The target was a DUF4304 domain-containing protein.

Target sequence: MPLNGLFDNFVTAVGDQLAGYGFERGEDGPVFRLFSPEGDALIIEVQISDHSSRSEKVFYINVALVLAPKWAWDRQRTGRPDSELPRHHNGMWRRRLGSSGLWGDDQWRIADDGTAAEVSDRVRRHLEAIVPQLLPLLDRAVVLDGTPDILGPGGWLLRAWLLAEQGPTRELKHLLFAERPAHTHNSVPVRTVWNYANSRAAAEVSRRRYDGDGPSRN

Starting minibinder sequence: SKEEKEALAAYKKAQKLMKKLKKYGEAPEEDMEVLRKIVKNGNEAVSRLAAEVYLEMLEGNAAAKARKKR

In silico complex, binder last:
Amino acid sequence: MPLNGLFDNFVTAVGDQLAGYGFERGEDGPVFRLFSPEGDALIIEVQISDHSSRSEKVFYINVALVLAPKWAWDRQRTGRPDSELPRHHNGMWRRRLGSSGLWGDDQWRIADDGTAAEVSDRVRRHLEAIVPQLLPLLDRAVVLDGTPDILGPGGWLLRAWLLAEQGPTRELKHLLFAERPAHTHNSVPVRTVWNYANSRAAAEVSRRRYDGDGPSRN
Amino acid sequence: SKEEKEALAAYKKAQKLMKKLKKYGEAPEEDMEVLRKIVKNGNEAVSRLAAEVYLEMLEGNAAAKARKKR
């Protein structure tokens, strides 16, 4: 079978497996998305490497969690349409499935029927191991309650973006400024989420003034 | 009240630290720690000001560090 046919069959097999969890394949490539009702997304994306040739497809398998508030903020600030779907690089949490271990930056290679079969089987097993651990991340209560271990040291920033939907609350301020030593944080992600929180507070004040609503429960 | 006097003192402290930051372009860790405590313990307006000053200090310190590495 021609190399492109082997790769296309592999992508189809990944899509069939992920459809069982509710992922849908994008029209813009081998991108598989599962959305929460709030618009948060798990993304699994096959990314072709520049190391590919006529004789082999070399690729990464990217896994990402995109938070709706962060994606909306990014689109607004770059002038992109509200209808644009996120890609893996829009995720706040990003990992790769490794060809030699479960997680890793190791590339995958398909060159013939044998390697296509081997890669398909190993990726199937990786997805079986990982996707059930990822699905709970689409429940915001899971992220807010204890920052799941799978998110790693960056999980605080995902929690911060979810808290920021309510504005610059005491809980958000404590997370960003009171609990964390200054030398352990890049100021850019903190400034970004802080700006978002303040924009939500400004919008809520404007809504209340014009609508006559009292203090919101939210 | 005592709470109102404490809030005003904290607010003035944060403003003084902002002026110090604007003058020197960077802030020592002692000033950062003061701001963290004000964020933690202040009322809404005071903690919001202190958070903004704290961020400006982070940004100023990062810029100062970049200049020193040249």

Every structure here was predicted, and every binding outcome was inferred from those predictions rather than measured.

## Step 1: Leu58Pro

Honestly, the Leu58Pro mutant looked like a long step backward in predicted binding from the starting design, our first reference. Leu58, in the binder's third helix, had rested against target Ser187. With proline there, the binder could not be placed on the target with any confidence. Proline lacks the backbone hydrogen that a helix needs, so the damage probably went beyond one contact. The reference stayed.

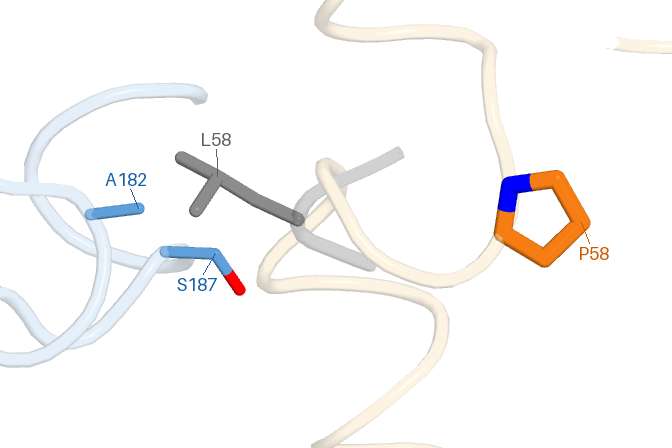
Leu58Pro laid onto the earlier design's pose near target Ala182 and Ser187, with the old side chain gray, the new one orange and target residues blue. Only one of the repeated predictions is pictured each time, with dashes for its possible hydrogen bonds; a bond that most other predictions lack is treated as absent in the text.

## Step 2: Arg48Asp

The Arg48Asp variant was set against the reference, and its predicted binding was far superior. Arg48, in the binder's third helix, had only grazed target Pro168, Lys173, Trp194 and Asn198. Aspartate formed a salt bridge with that lysine, which gave up its bridge to binder Glu44, while binder Leu58 picked up target Thr184. Turning a positive charge negative beside a lysine plausibly explained the gain. This became the reference.

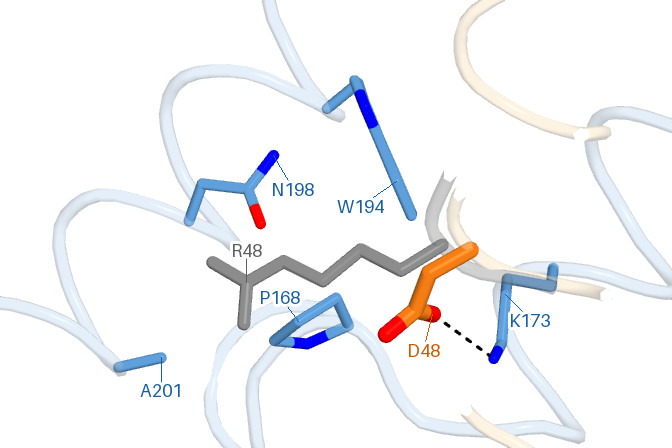
Arg48Asp with target Pro168, Lys173, Trp194, Asn198 and Ala201.

## Step 3: Gly42Pro

Predicted affinity after Gly42Pro stood above that of the reference. In the loop between the binder's second and third helices, proline kept glycine's backbone hydrogen bond to target Arg170. That arginine also gained a salt bridge with binder Glu44 and traded a backbone bond from binder Lys40 for one from Asn41, while some packing shifted elsewhere. Glycine is very flexible, so replacing it may have steadied the loop. The edit was carried forward.

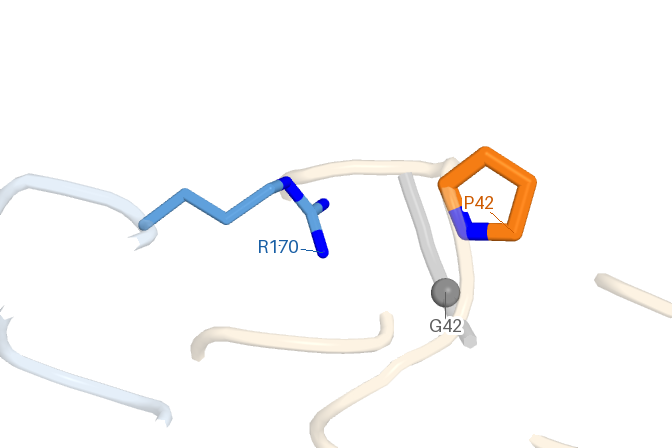
Gly42Pro beside target Arg170.

## Step 4: Met32Val

Modelled engagement of the target waned with Met32Val. Methionine, in the binder's second helix, had reached across to target Ala182, and the shorter valine hardly got there. Valine also suits helices less well, so either reach or helix stability could have mattered. New polar contacts, from binder Arg36 to target Ala178 and from binder Glu56 to target Arg191, did not make up the difference. Methionine stayed.

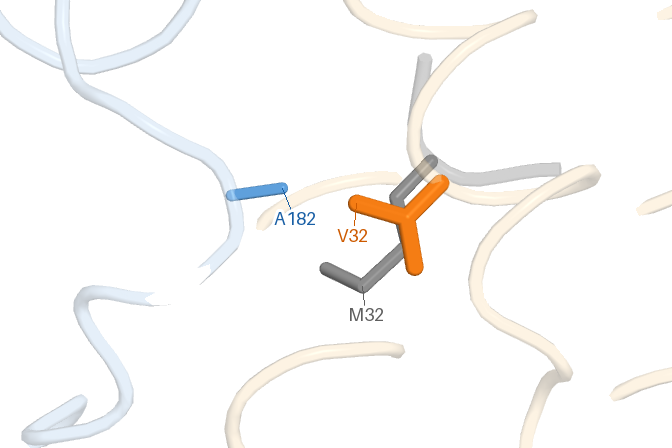
Met32Val beside target Ala182.

## Step 5: Arg36Glu

The Arg36Glu mutant, frankly, looked like a wash in the predictions. At this position in the binder's second helix, both side chains lay against target Ala178, and glutamate added a salt bridge to target Arg180. Among other shifts, though, binder Leu55 lost its contact with target Phe177. Gains and losses may have cancelled, and the reference did not change.

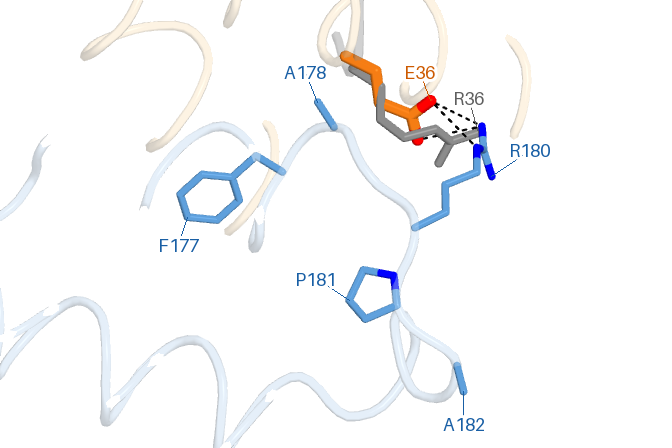
Arg36Glu with target Phe177, Ala178, Arg180, Pro181 and Ala182.

## Step 6: Ala62Ser

When Ala62Ser was compared with the reference, its computed binding was essentially indistinguishable. Alanine, far along the binder's third helix, had just brushed target Ser187, and serine brushed both that residue and target His185. The new hydroxyl made no hydrogen bond to the target, which may be why it added nothing clear. The edit was left behind.

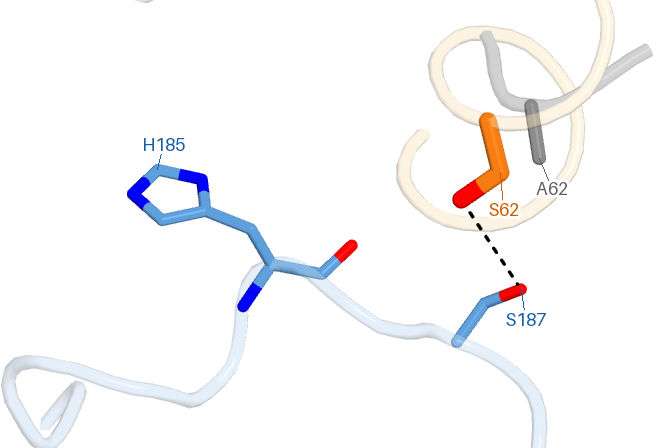
Ala62Ser near target His185 and Ser187.

## Step 7: Glu59Gln

After Glu59Gln, expected affinity fell below that of the reference. Glu59, in the binder's third helix, had made a salt bridge with target Arg191. Glutamine is about the same size and still hydrogen-bonded to that arginine, but it is neutral. The comparison suggested that the charge itself was worth something here, and glutamate was kept.

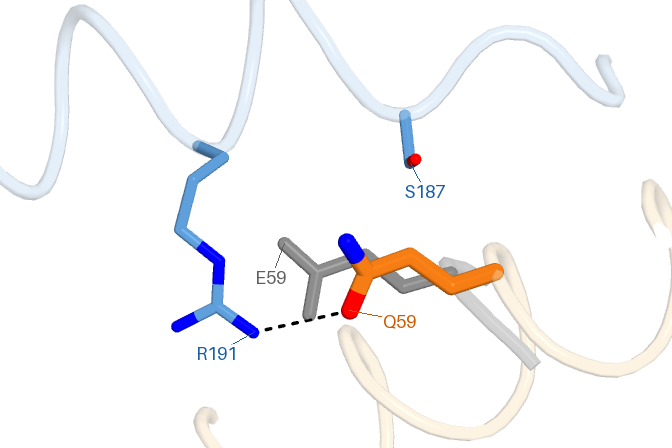
Glu59Gln with target Ser187 and Arg191.

## Step 8: Val39Glu

Predicted engagement by the Val39Glu variant dropped sharply. Valine, in the binder's second helix, had nestled against target Lys173 and Phe177, whereas the variant yielded no trustworthy arrangement of the complex. You might expect an acid to welcome the nearby lysine, but pushing a charge against a phenylalanine ring means stripping away its water, and that probably cost more. The reference held.

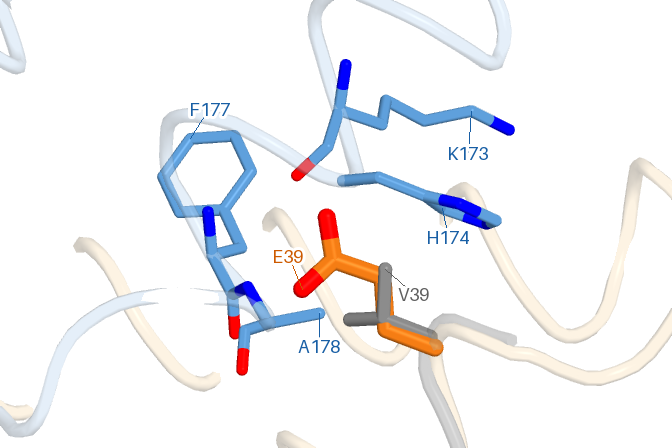
Val39Glu laid onto the earlier design's pose, with target Lys173, His174, Phe177 and Ala178.

## Step 9: Arg36Lys

As far as predicted binding went, Arg36Lys looked like a draw. Lysine preserved the binder's positive charge and its contact with target Ala178, and added a hydrogen bond to the backbone of target Arg180. Such a bond competes with water, so it may have been worth little. Arginine remained in the reference.

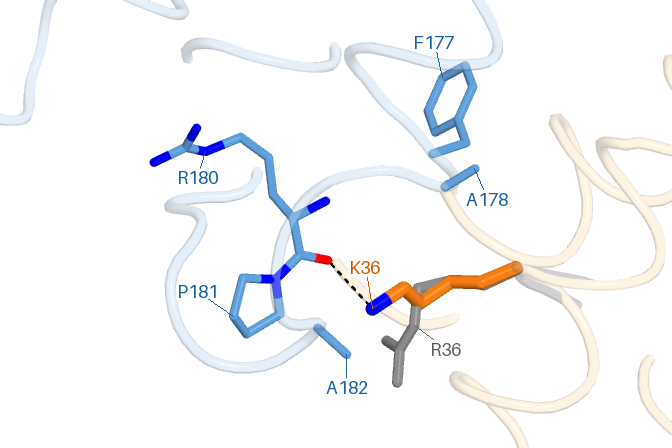
Arg36Lys with target Phe177, Ala178, Arg180, Pro181 and Ala182.

## Step 10: Glu59Asp

Set against the reference, the Glu59Asp variant came out inferior in modelled binding. Aspartate retained the salt bridge to target Arg191 and even added a hydrogen bond to target Ser187, but binder Leu55 lost touch with target Trp194. Perhaps the shorter acid could make its bridge only by disturbing nearby packing. Taken with the glutamine result, this suggested that both charge and length counted, and Glu59 stayed in the binder.

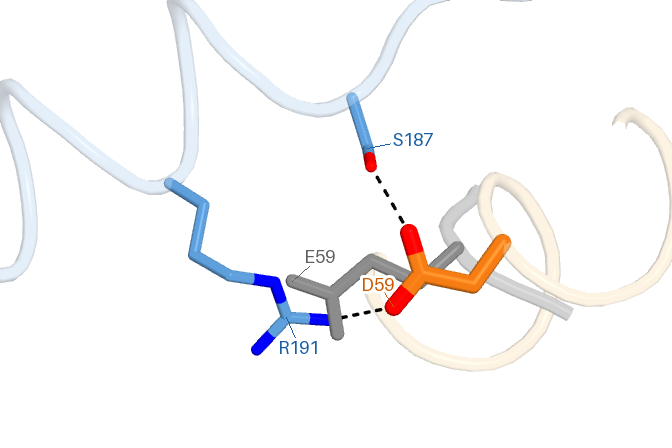
Glu59Asp with target Ser187 and Arg191.

## Step 11: Ala62Asp

Computed affinity after Ala62Asp rose above that of the reference. Where alanine had scarcely met the target, aspartate settled against target Asn186 and hydrogen-bonded to both the backbone and the side chain of target Ser187. Binder Glu59 also came to rest on that serine. A carboxylate can accept several hydrogen bonds, which likely let it do what serine at binder position 62 had not. This variant became the reference.

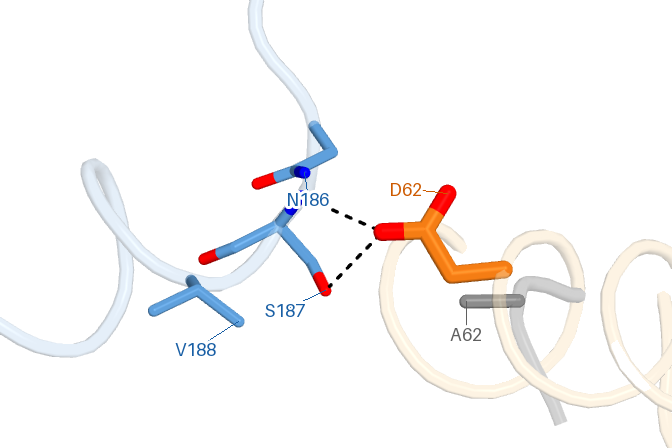
Ala62Asp with target Asn186, Ser187 and Val188.

## Step 12: Leu55Glu

With Leu55Glu, predicted engagement of the target weakened greatly. From the binder's third helix, leucine had fitted against target Phe177, Val190, Arg191 and Trp194. Glutamate kept only the phenylalanine contact, and new contacts elsewhere, with target Arg180 and Ala182, did not compensate. This largely greasy patch apparently needed a nonpolar partner, even with an arginine in it. Leucine was retained.

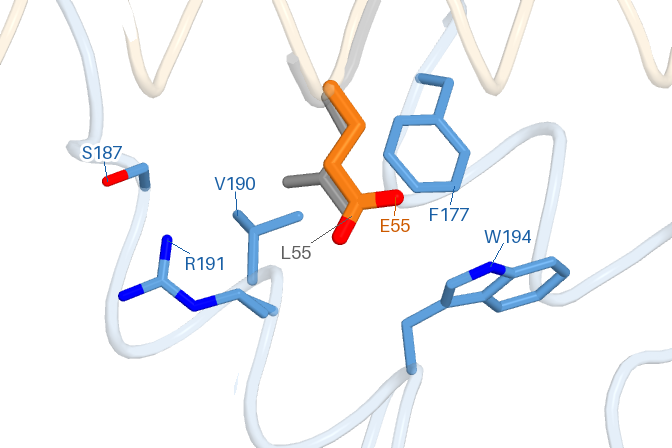
Leu55Glu with target Phe177, Ser187, Val190, Arg191 and Trp194.

## Step 13: Pro42Asp

Honestly, the Pro42Asp mutant looked like a wash for predicted binding. In the current reference, this proline in the binder's loop only skimmed target Arg170. Aspartate made a salt bridge with it, to no clear benefit. The charge pair may have repaid a loss of stiffness, or perhaps simply not being glycine was enough. Proline stayed.

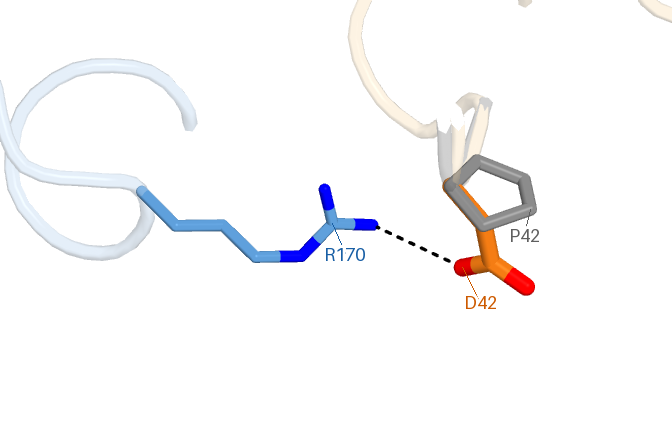
Pro42Asp beside target Arg170.

## Step 14: Arg36Met

The Arg36Met variant was weighed against the reference, and its expected binding was much the same. Methionine leaned on target Ala178 as arginine had, and binder Tyr54 gained a contact with target Ala182. Positive, negative and neutral side chains had now fared alike at binder position 36, so charge seemed unimportant there. The edit was not kept.

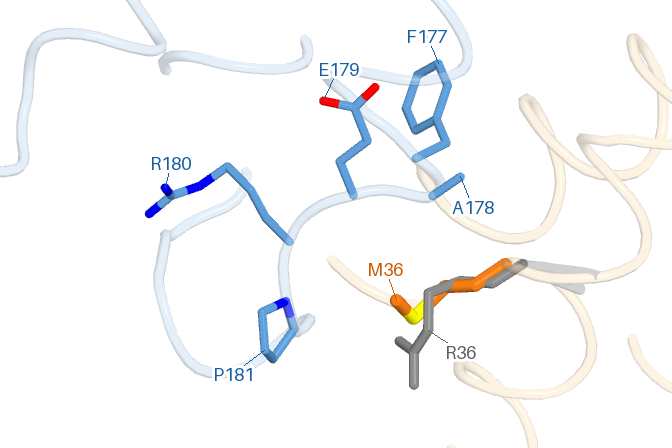
Arg36Met with target Phe177, Ala178, Glu179, Arg180 and Pro181.

## Step 15: Ser47Trp

Predicted affinity after Ser47Trp stood far below that of the reference. The small serine in the binder's third helix had hydrogen-bonded to target Lys173. Tryptophan lay against target Arg170 and Lys173 but gave up that bond. Binder Glu44 lost its salt bridges to both residues, and binder Val39 lost its contact with the lysine. The big ring seemed to have crowded out a whole polar network, and serine stayed.

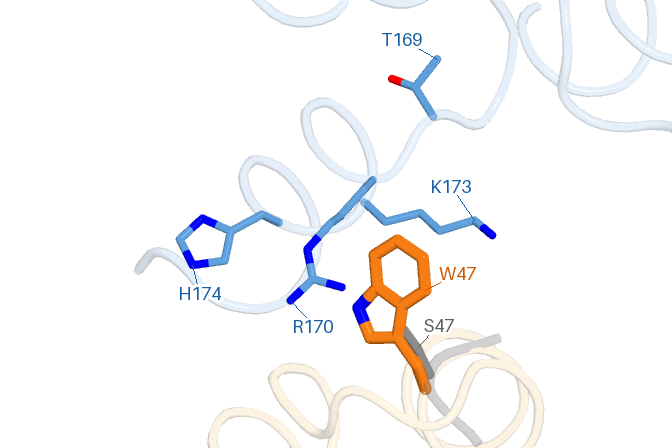
Ser47Trp with target Thr169, Arg170, Lys173 and His174.

## Step 16: Asp62Leu

The binder's modelled hold on the target loosened with Asp62Leu. Aspartate's contact with target Asn186 and both hydrogen bonds to target Ser187 disappeared, leaving only a glancing touch on the serine. Binder Ala51 also slipped off target Lys173. Leucine has a similar branched shape but no polar tip, which supported the idea that those hydrogen bonds mattered. The reference kept its aspartate.

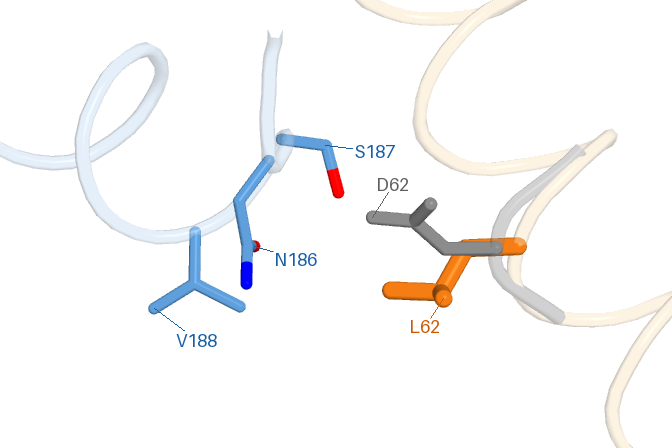
Asp62Leu with target Asn186, Ser187 and Val188.

## Step 17: Asn41Tyr

The Asn41Tyr mutant really looked no better or worse in the predictions. This residue in the binder's loop bonded to target Arg170 through its backbone, and tyrosine did the same, presumably explaining the tolerance. Binder Glu44 lost its salt bridge to that arginine without an evident penalty. The reference was unchanged.

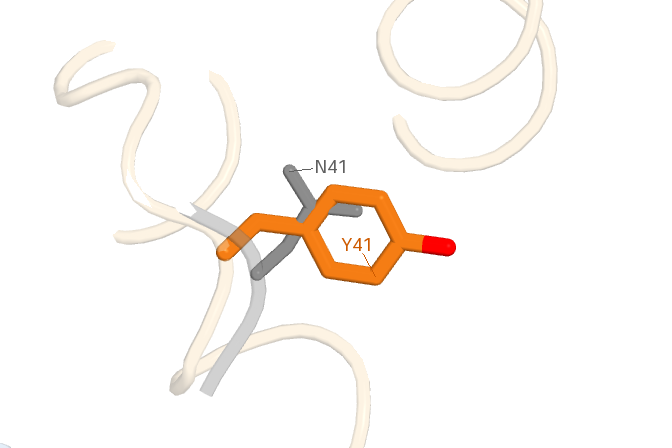
Asn41Tyr, with no target residue close enough to be drawn.

## Step 18: Arg36Trp

Placed beside the reference, the Arg36Trp variant was predicted to bind less well. Tryptophan sat against target Ala178 just as arginine had, so the contacts did not explain the drop. Three flexible replacements had been tolerated, and a rigid, bulky ring may have been harder to accommodate, but that was only a guess. Arginine stayed.

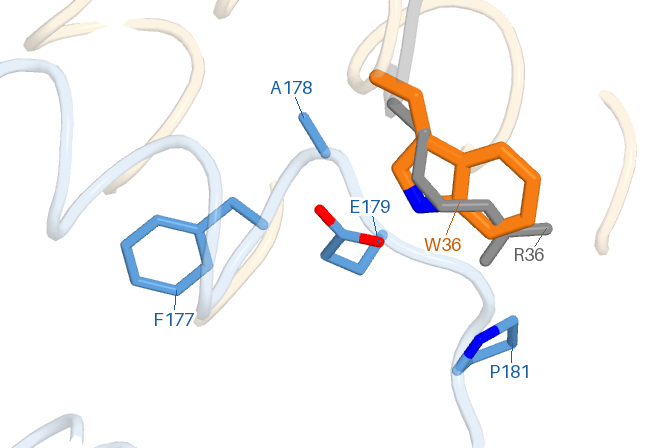
Arg36Trp with target Phe177, Ala178, Glu179 and Pro181.

## What the predictions favored

The best design overall was Gly42Pro/Arg48Asp/Ala62Asp, with a confidently modelled interface and predicted binding far better than that of the start.

Final sequence: SKEEKEALAAYKKAQKLMKKLKKYGEAPEEDMEVLRKIVKNPNEAVSDLAAEVYLEMLEGNDAAKARKKR

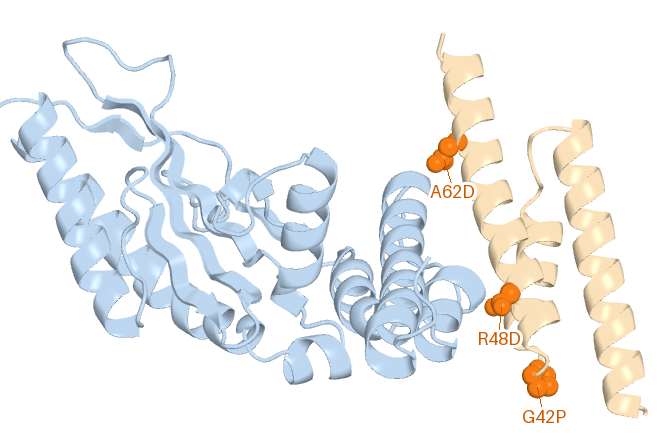
The whole final complex, with the target pale blue, the binder pale orange and the side chains that differ from the start as orange spheres.

So what did this target want? The predictions favored a nonpolar center, with binder Val39, Ala51, Tyr54 and Leu55 gathered around target Phe177, and the leucine also reaching target Val190, Arg191 and Trp194. On one side, they favored an acid at binder position 48 and a small hydrogen-bonding residue at 47, both facing target Lys173, with proline or aspartate at loop position 42. On the other, they favored glutamate's charge and reach at binder position 59, opposite target Arg191, and aspartate at binder position 62 to bond with target Ser187.

Binder positions 36 and 41 allowed some freedom, although tryptophan at 36 was disfavored, as was trading methionine for valine at 32. Above all, the predictions favored keeping glutamate out of binder positions 39 and 55, a bulky ring out of 47, and proline out of the helix at 58.